Substitutions in a minibinder against a bacterial VOC domain-containing protein

A tryptophan on a helix, with a proline and a phenylalanine from a loop nearby, marked the site on a bacterial VOC domain-containing protein where a 73-residue minibinder was modelled. All structures were computed, and so was every verdict on whether a substitution strengthened binding, weakened it or left it alone.

Target sequence: MLLKQIESVVLFVQDIDATAIWYAELFQTEVQYENHHYAFIRTPGCLIGFHPQDSKCPGGAGGATVYWEVADLQDAIRRLEQRGAVLYRGPIVTSLGATAAMLLDPFGCTIGLNQSHPHSEQALQTLPSVSQQPKPMPGE

Starting binder sequence: NLNDPGAIYPNMVLFKYESPDGTIRLRARIITFRTEEEREARQAEAIAAGEQRARDNGQTITSTRVVKLPPIQ

Modelled complex:
């Protein structure tokens, strides 16, 4: 497999320190510096890097958005708004039954939020007790 | 208070300090004001409060600045 996993996501921003600490507090982590020119934080899924904007990488809301799983979408929106983020799209119910929204952070980047539908719990409760197939299922 | 619905002008007070081993650390507090005038008038107070919190935690600040954030809708 040519591409293995997301190692990092890089945000191109004007104010590296302010952007980095704003995100670091969301993940309850510390800002680290790779060199004099850019910062990063560690999250459970990948690094987030903070690099200076330029004409090739102006940053902002165009292009890819990272979607983060949250426990409660409305609470996450509210808490981000209290930190200066702005609701940008949604919230909506997706075709998979999740709820999602997109915000702009105070520095011009997008933040996607997703609250998974608890359908895996529902699916287990609504399945026949393991007998969709000829083979026995756990819990027989 | 932290949850004043009329306060829509947030400042980030950003503290940058260096540990004895040369590591750079950042800390920040967001303080939100009712008016732009109040936000400007109370910048020194916000800085002093953050510096006192750092001293209470045994930390040395090497620089402090205020970052104006967009108004809350």
């Amino acid at each position: 497999m040519l591409l293995k996993q997301i190692e990092s996501v890089v945000l191109f921003v004007q104010d590296i320190d302010a952007t980095a600490i704003w995100y670091a507090e969301l993940f309850q982590t510390e800002v680290q510096y790779e060199n004099h020119h850019y910062a990063f934080i560690r999250t459970p899924g990948c690094l987030i890097g903070f690099h200076p904007q330029d004409s090739k990488c102006p940053g902002g809301a165009g292009g890819a958005t990272v979607y983060w799983e949250v426990a409660d979408l409305q609470d996450a929106i509210r808490r981000l708004e209290q930190r200066g983020a702005v609701l940008y799209r949604g919230p909506i119910v997706t075709s998979l039954g999740a709820t999602a929204a997109m915000l702009l952070d105070p520095f011009g980047c997008t933040i996607g939020l997703n609250q998974s539908h608890p359908h895996s719990e529902q699916a287990l409760q609504t399945l026949p007790s393991v007998s969709q197939q000829p083979k026995p299922m756990p819990g027989e | 208070n932290l949850n004043d619905p009329g306060a829509i002008y947030p400042n980030m007070v950003l503290f940058k300090y260096e540990s004895p081993d040369g590591t750079i650390r950042l800390r920040a507090r967001i303080i939100t004001f009712r008016t732009e005038e109040e936000r400007e008038a109370r910048q020194a107070e916000a800085i002093a409060a953050g510096e006192q919190r750092a001293r209470d935690n045994g930390q040395t600040i090497t620089s402090t600045r205020v970052v104006k954030l967009p108004p809350i809708q």

The binder faced the target with three strands and a loop. Its Met12, Leu14, Leu26, Ala28 and Val67 covered the target helix carrying Asp17, Ala18, Ile21 and the tryptophan, Trp22, while its Leu69 and Pro70 met the target loop around Pro106. Binder Lys16, Arg27 and Arg65 formed salt bridges with target Asp17, Glu30 and Asp15, respectively. Each variant was built from and compared with the working design, the best one found up to that point.

The first variant combined R65F and L69D. Arg65, on the binder's third strand, had paired with target Asp15, and Leu69, in the following loop, had rested on target Pro106 and Phe107. The variant came out far behind in the prediction, with no reliable placement on the target. Losing a salt bridge and setting a carboxylate against nonpolar rings could each have been costly, but their effects were not separated.

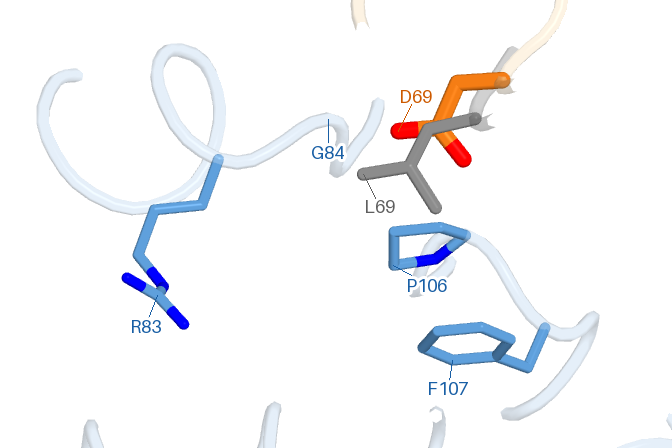
L69D laid onto the earlier design's pose, with the old side chain in gray, the new one in orange and target Arg83, Gly84, Pro106 and Phe107 in blue. In every panel, a dashed line is a polar contact in that particular model; the text goes by what most predictions agree on, which may be fewer bonds.

A28Y enlarged a second-strand alanine that had touched target Ile21. In the prediction it came out behind. The tyrosine still lay against Ile21 but found no further partner, which suggested that its ring added bulk with little in return.

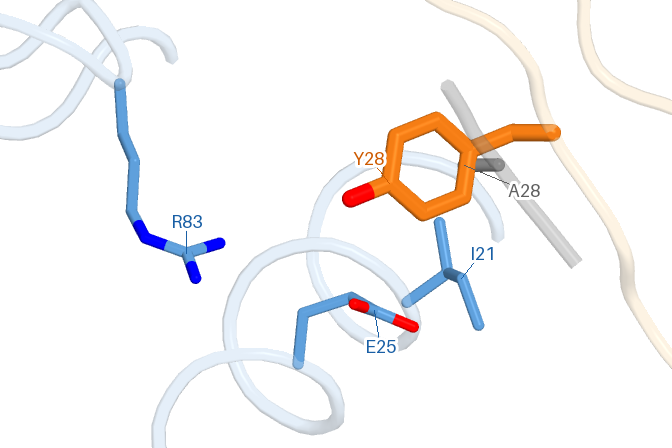
A28Y beside target Ile21, Glu25 and Arg83.

M12V replaced the first-strand methionine that had nestled against target Ala18, Ile21 and Trp22. This variant fell far behind the working design in the prediction, and its position on the target was uncertain. Valine is shorter and branches next to the backbone, so it probably could not span the surface that methionine had covered.

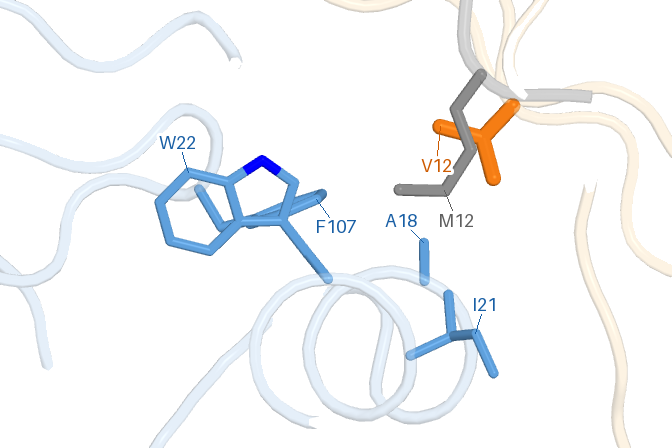
M12V with target Ala18, Ile21, Trp22 and Phe107.

L14A and A28F were made together. Leu14, on the binder's first strand, had covered target Asp17, Ala18 and Ile21, and binder Ala28 had met the same Ile21. The prediction put the pair far behind and offered no dependable pose. Trimming the leucine may have left a gap that a ring on the neighbouring strand could not fill, and the ring may have been a burden itself, as tyrosine had seemed to be.

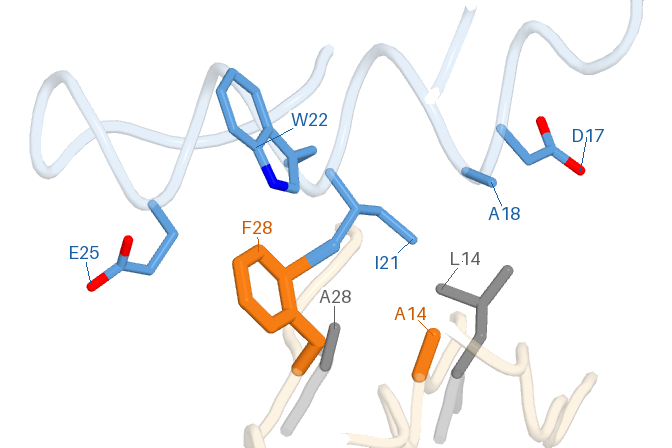
L14A and A28F near target Asp17, Ala18, Ile21, Trp22 and Glu25.

R65K exchanged one positive side chain for another where the binder paired with target Asp15. Lysine came out behind in the prediction. It kept the salt bridge, so the contacts alone did not explain the difference. Arginine's longer reach and flat guanidinium group may have suited that carboxylate better.

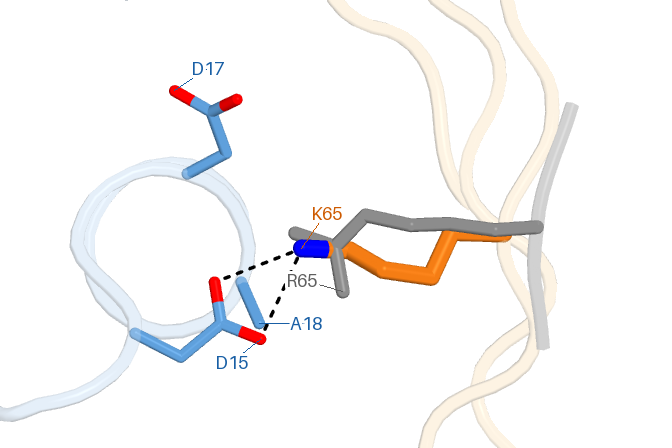
R65K opposite target Asp15, Asp17 and Ala18.

L69F put an aromatic ring in place of the loop leucine that had leaned on target Pro106 and Phe107. It came out ahead in the prediction and entered the working design. The binder's new Phe69 kept both partners and also reached target Trp22. The larger, flat side chain probably filled the space among these nonpolar rings more completely.

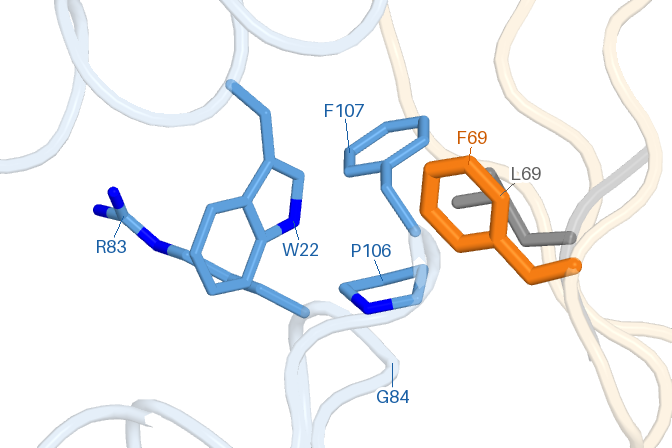
L69F among target Trp22, Arg83, Gly84, Pro106 and Phe107.

The next variant carried L26W and R65H. Leu26, on the binder's second strand, had sat among target Asp17, Ile21, Val31 and Tyr33, while binder Arg65 had bridged to target Asp15. It landed far behind in the prediction, and no trustworthy complex emerged. Tryptophan may have been too large for the leucine's niche, and histidine, short and mostly uncharged, was probably a poor stand-in for arginine. Either could have been responsible.

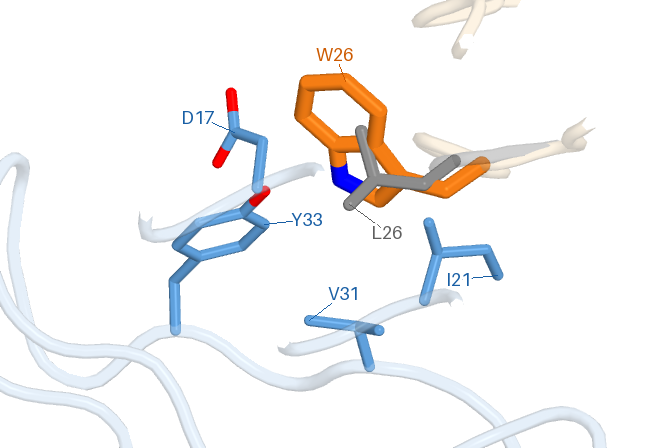
L26W laid onto the earlier design's pose, with target Asp17, Ile21, Val31 and Tyr33.

L26R with R65K altered the same binder residues, the leucine beside target Ile21 and Val31 and the arginine facing target Asp15. The result was far behind in the prediction, without a settled pose. R65K alone had been a smaller setback in an earlier working design, which hinted that a charge in the largely nonpolar niche added to the damage, although L26R was not tested alone.

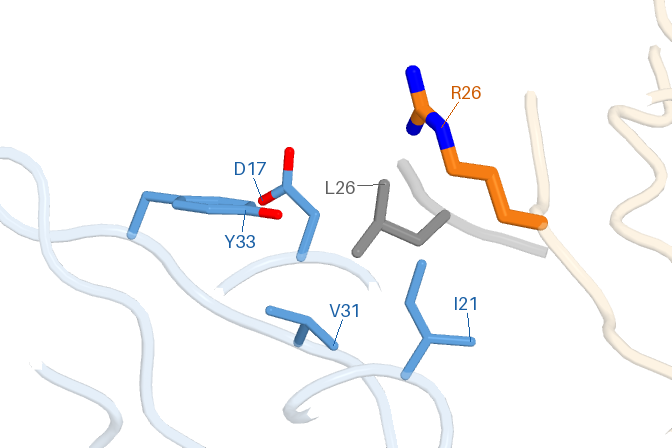
L26R with target Asp17, Ile21, Val31 and Tyr33.

M12I placed isoleucine where the binder's methionine had contacted target Ala18, Ile21 and Trp22. It came out far behind in the prediction, and the binder could not be placed with confidence. Isoleucine is hydrophobic and close to methionine in volume, so shape seemed to matter. Like valine, it branches early and lacks methionine's long, flexible reach.

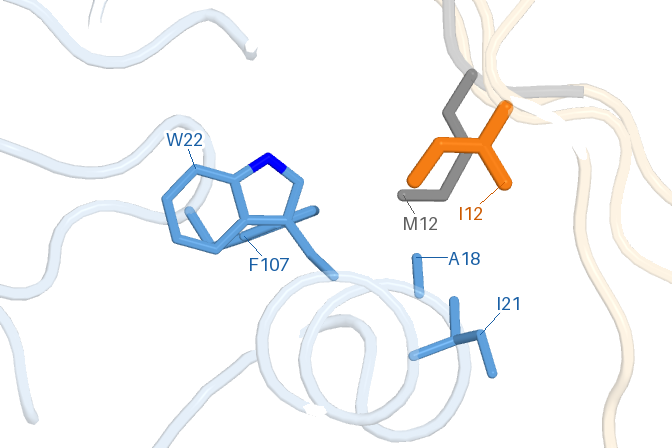
M12I beside target Ala18, Ile21, Trp22 and Phe107.

I24V shortened a second-strand isoleucine that had touched target Tyr33. The variant came out level in the prediction, and the working design kept isoleucine. Valine still reached Tyr33, so the missing methyl group apparently contributed little.

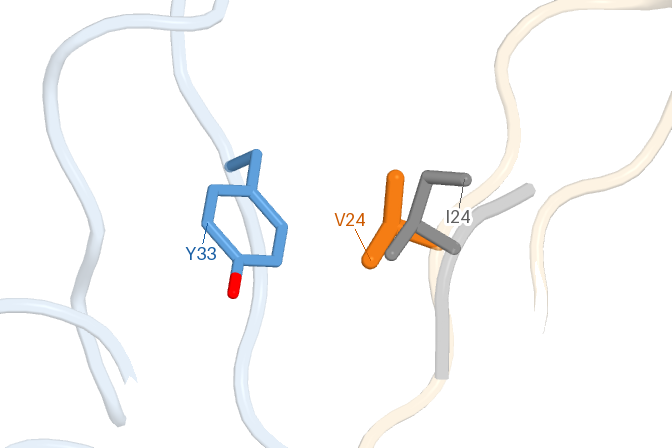
I24V next to target Tyr33.

F69Y added a hydroxyl to the binder ring that lay among target Trp22, Pro106 and Phe107. The prediction left this variant far behind, with no credible pose from which to read contacts. A plausible reason was that the hydroxyl crowded a snug nonpolar space, or would have been buried there without a hydrogen-bond partner.

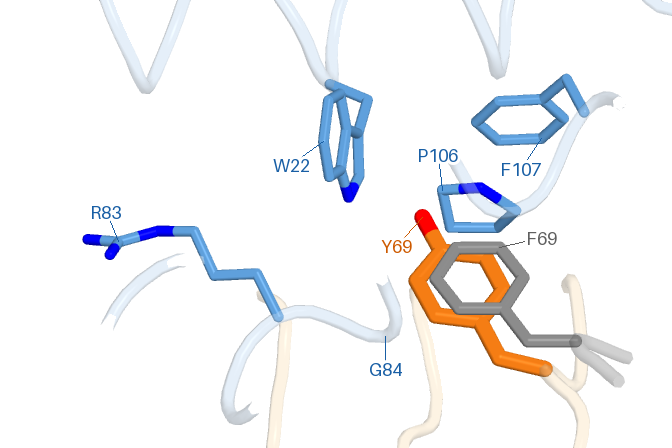
F69Y with target Trp22, Arg83, Gly84, Pro106 and Phe107.

A28S and I72R came as a pair. Binder Ala28 had rested on target Ile21, and Ile72, in the loop near the binder's C terminus, had only grazed target Glu81 and Val86. Together they came out ahead in the prediction, and both were carried forward. Ser28 stayed against Ile21 and hydrogen-bonded to target Glu25 through both its backbone and its side chain, while Arg72 donated a hydrogen bond to the backbone of target Glu81. Nearby, binder Leu14 regained the contact with target Ile21 seen at the start, and binder Leu26 lost touch with target Tyr33. Serine seemed to supply a polar group without the bulk of a ring, but the gain could not be assigned to either substitution.

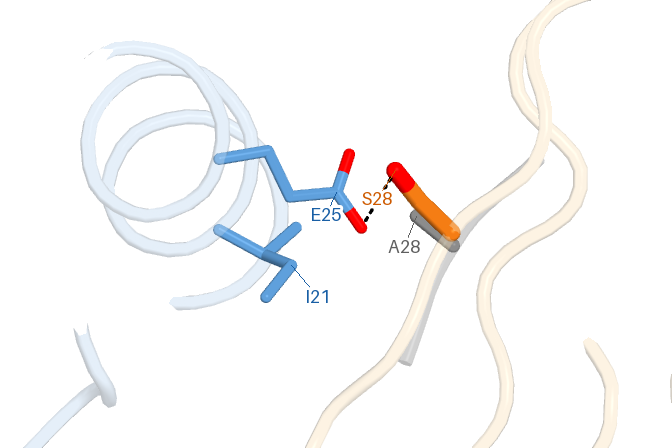
A28S beside target Ile21 and Glu25.

I30V and F69W changed a second-strand isoleucine that had lain against target Arg83 and the loop phenylalanine next to target Trp22, Pro106 and Phe107. This combination came out far behind in the prediction. The binder shifted, leaving its Trp69 in touch with target Trp22 alone and its Val30 without a lasting partner. Binder Ser28 lost its backbone hydrogen bond to target Glu25 and binder Pro70 left target Pro106, although binder Leu26 recovered target Tyr33. An oversized indole may have pried the loop away, and the shorter valine may have contributed too.

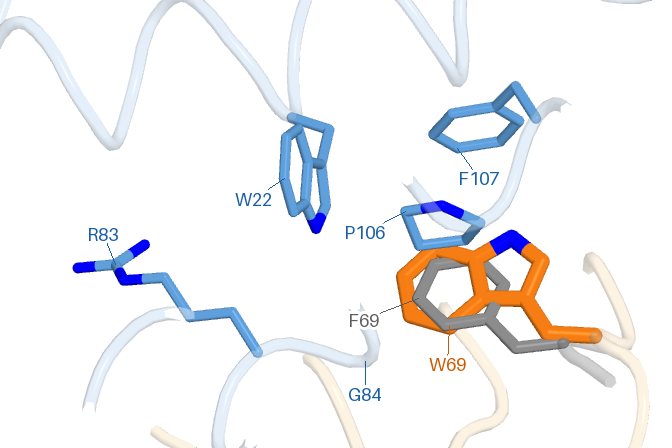
F69W among target Trp22, Arg83, Gly84, Pro106 and Phe107.

P10Q replaced a first-strand proline that had touched target Gly84. Glutamine came out ahead in the prediction and joined the working design. It hydrogen-bonded to the backbone of target Gln82 and Gly84, and binder Phe69 now met Gly84 as well. Backbone groups at the end of a helix often lack partners, and the glutamine amide probably had the reach to satisfy them.

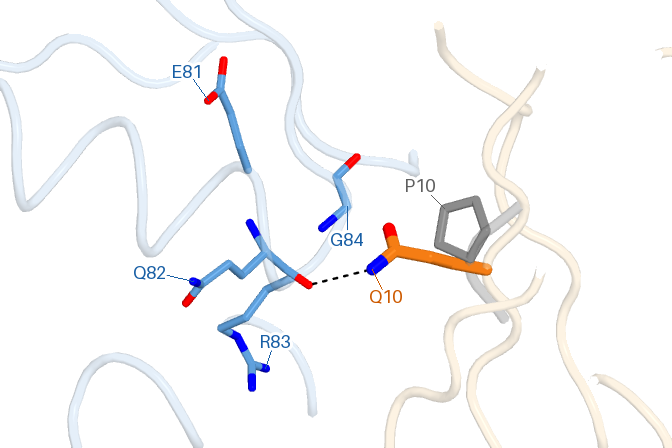
P10Q near target Glu81, Gln82, Arg83 and Gly84.

R25L removed the charge from a second-strand residue that had lain alongside target Glu30. The prediction had it about even with the working design, so it was not adopted. Leucine only brushed Glu30, suggesting that the arginine's contact had been worth little, perhaps because binder Arg27 already supplied the salt bridge there.

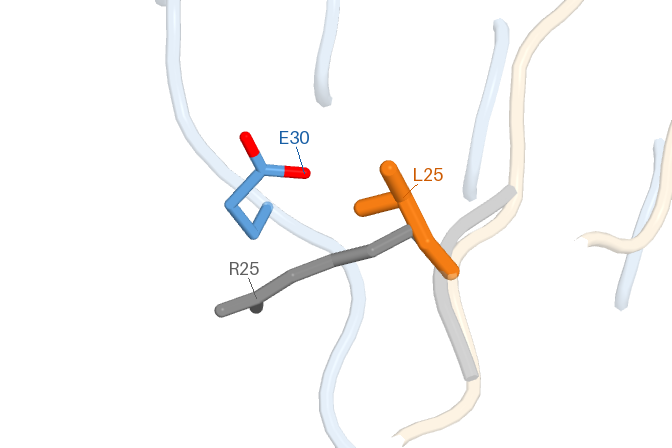
R25L beside target Glu30.

E36D and I47V each shortened a side chain on the binder's helix, where neither residue had made a persistent contact with the target. The variant came out level in the prediction and was set aside. The new residues also stayed clear of the interface, which likely explained why such conservative changes made little difference.

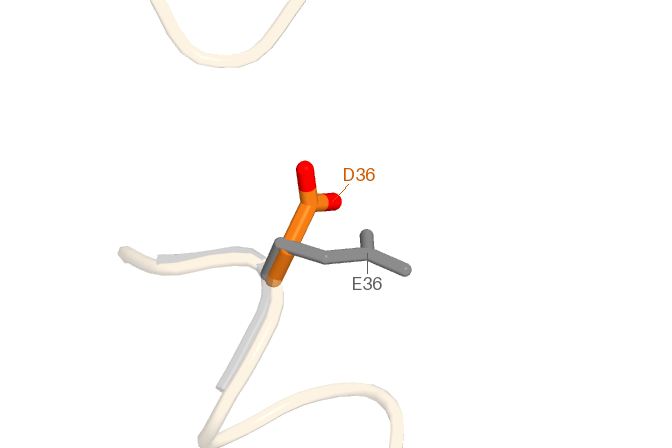
E36D, with no target residue close enough to be drawn.

D4N neutralized an aspartate in the binder's N-terminal loop that had no regular partner on the target. It came out neither ahead nor behind in the prediction, and aspartate stayed. Asparagine found no partner either, so the charge there appeared unimportant to the interface.

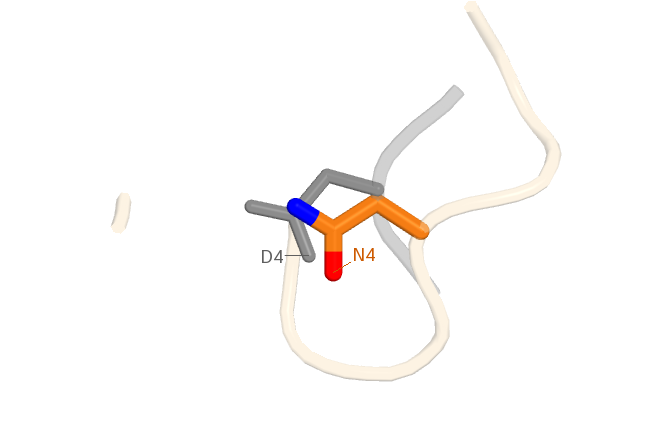
D4N, with no target residue near enough to show.

The best design overall carried P10Q, A28S, L69F and I72R. It came out far ahead of the starting design in the prediction, with a confidently modelled interface.

Final binder sequence: NLNDPGAIYQNMVLFKYESPDGTIRLRSRIITFRTEEEREARQAEAIAAGEQRARDNGQTITSTRVVKFPPRQ

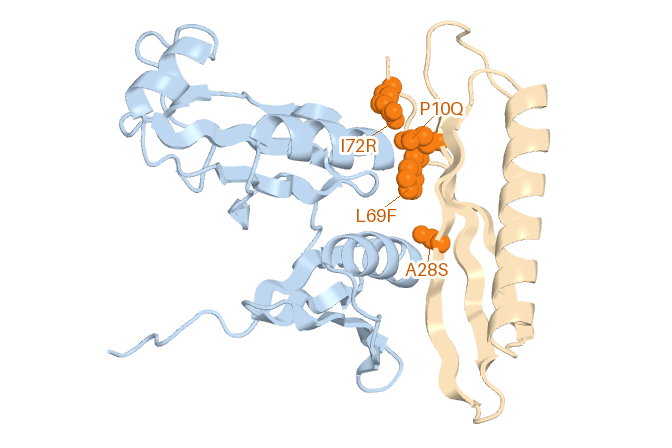
The whole final complex, with the target in pale blue, the binder in pale orange and the side chains that differ from the start as orange spheres.

Against this target, the predictions favored a closely fitted nonpolar centre. At binder position 12 they preferred long, unbranched methionine over target Ala18, Ile21 and Trp22. At position 69 they preferred phenylalanine, set among target Trp22, Gly84, Pro106 and Phe107. Binder Leu14 and Leu26 flanked target Ile21, and binder Ile30 lay on target Arg83. All three seemed worth keeping, though each was changed only alongside another substitution.

Around that centre, the predictions favored polar side chains of suitable reach: glutamine at binder position 10 for the backbone of target Gln82 and Gly84, arginine over lysine at 65 for target Asp15 and, tested as a pair, serine at 28 for target Glu25 with arginine at 72 for the backbone of target Glu81. The salt bridges from binder Lys16 and Arg27 were present at both start and finish but were never probed. The changes tried at binder positions 4, 24, 25, 36 and 47 made little predicted difference.

The clearest things to avoid in the binder, for predicted binding, were valine or isoleucine at 12, tyrosine at 69 and, less severely, tyrosine at 28. Aspartate or tryptophan at 69, a bulky or charged residue at 26, alanine at 14 and an aromatic ring at 65 also looked unfavorable, on the weaker evidence of paired substitutions.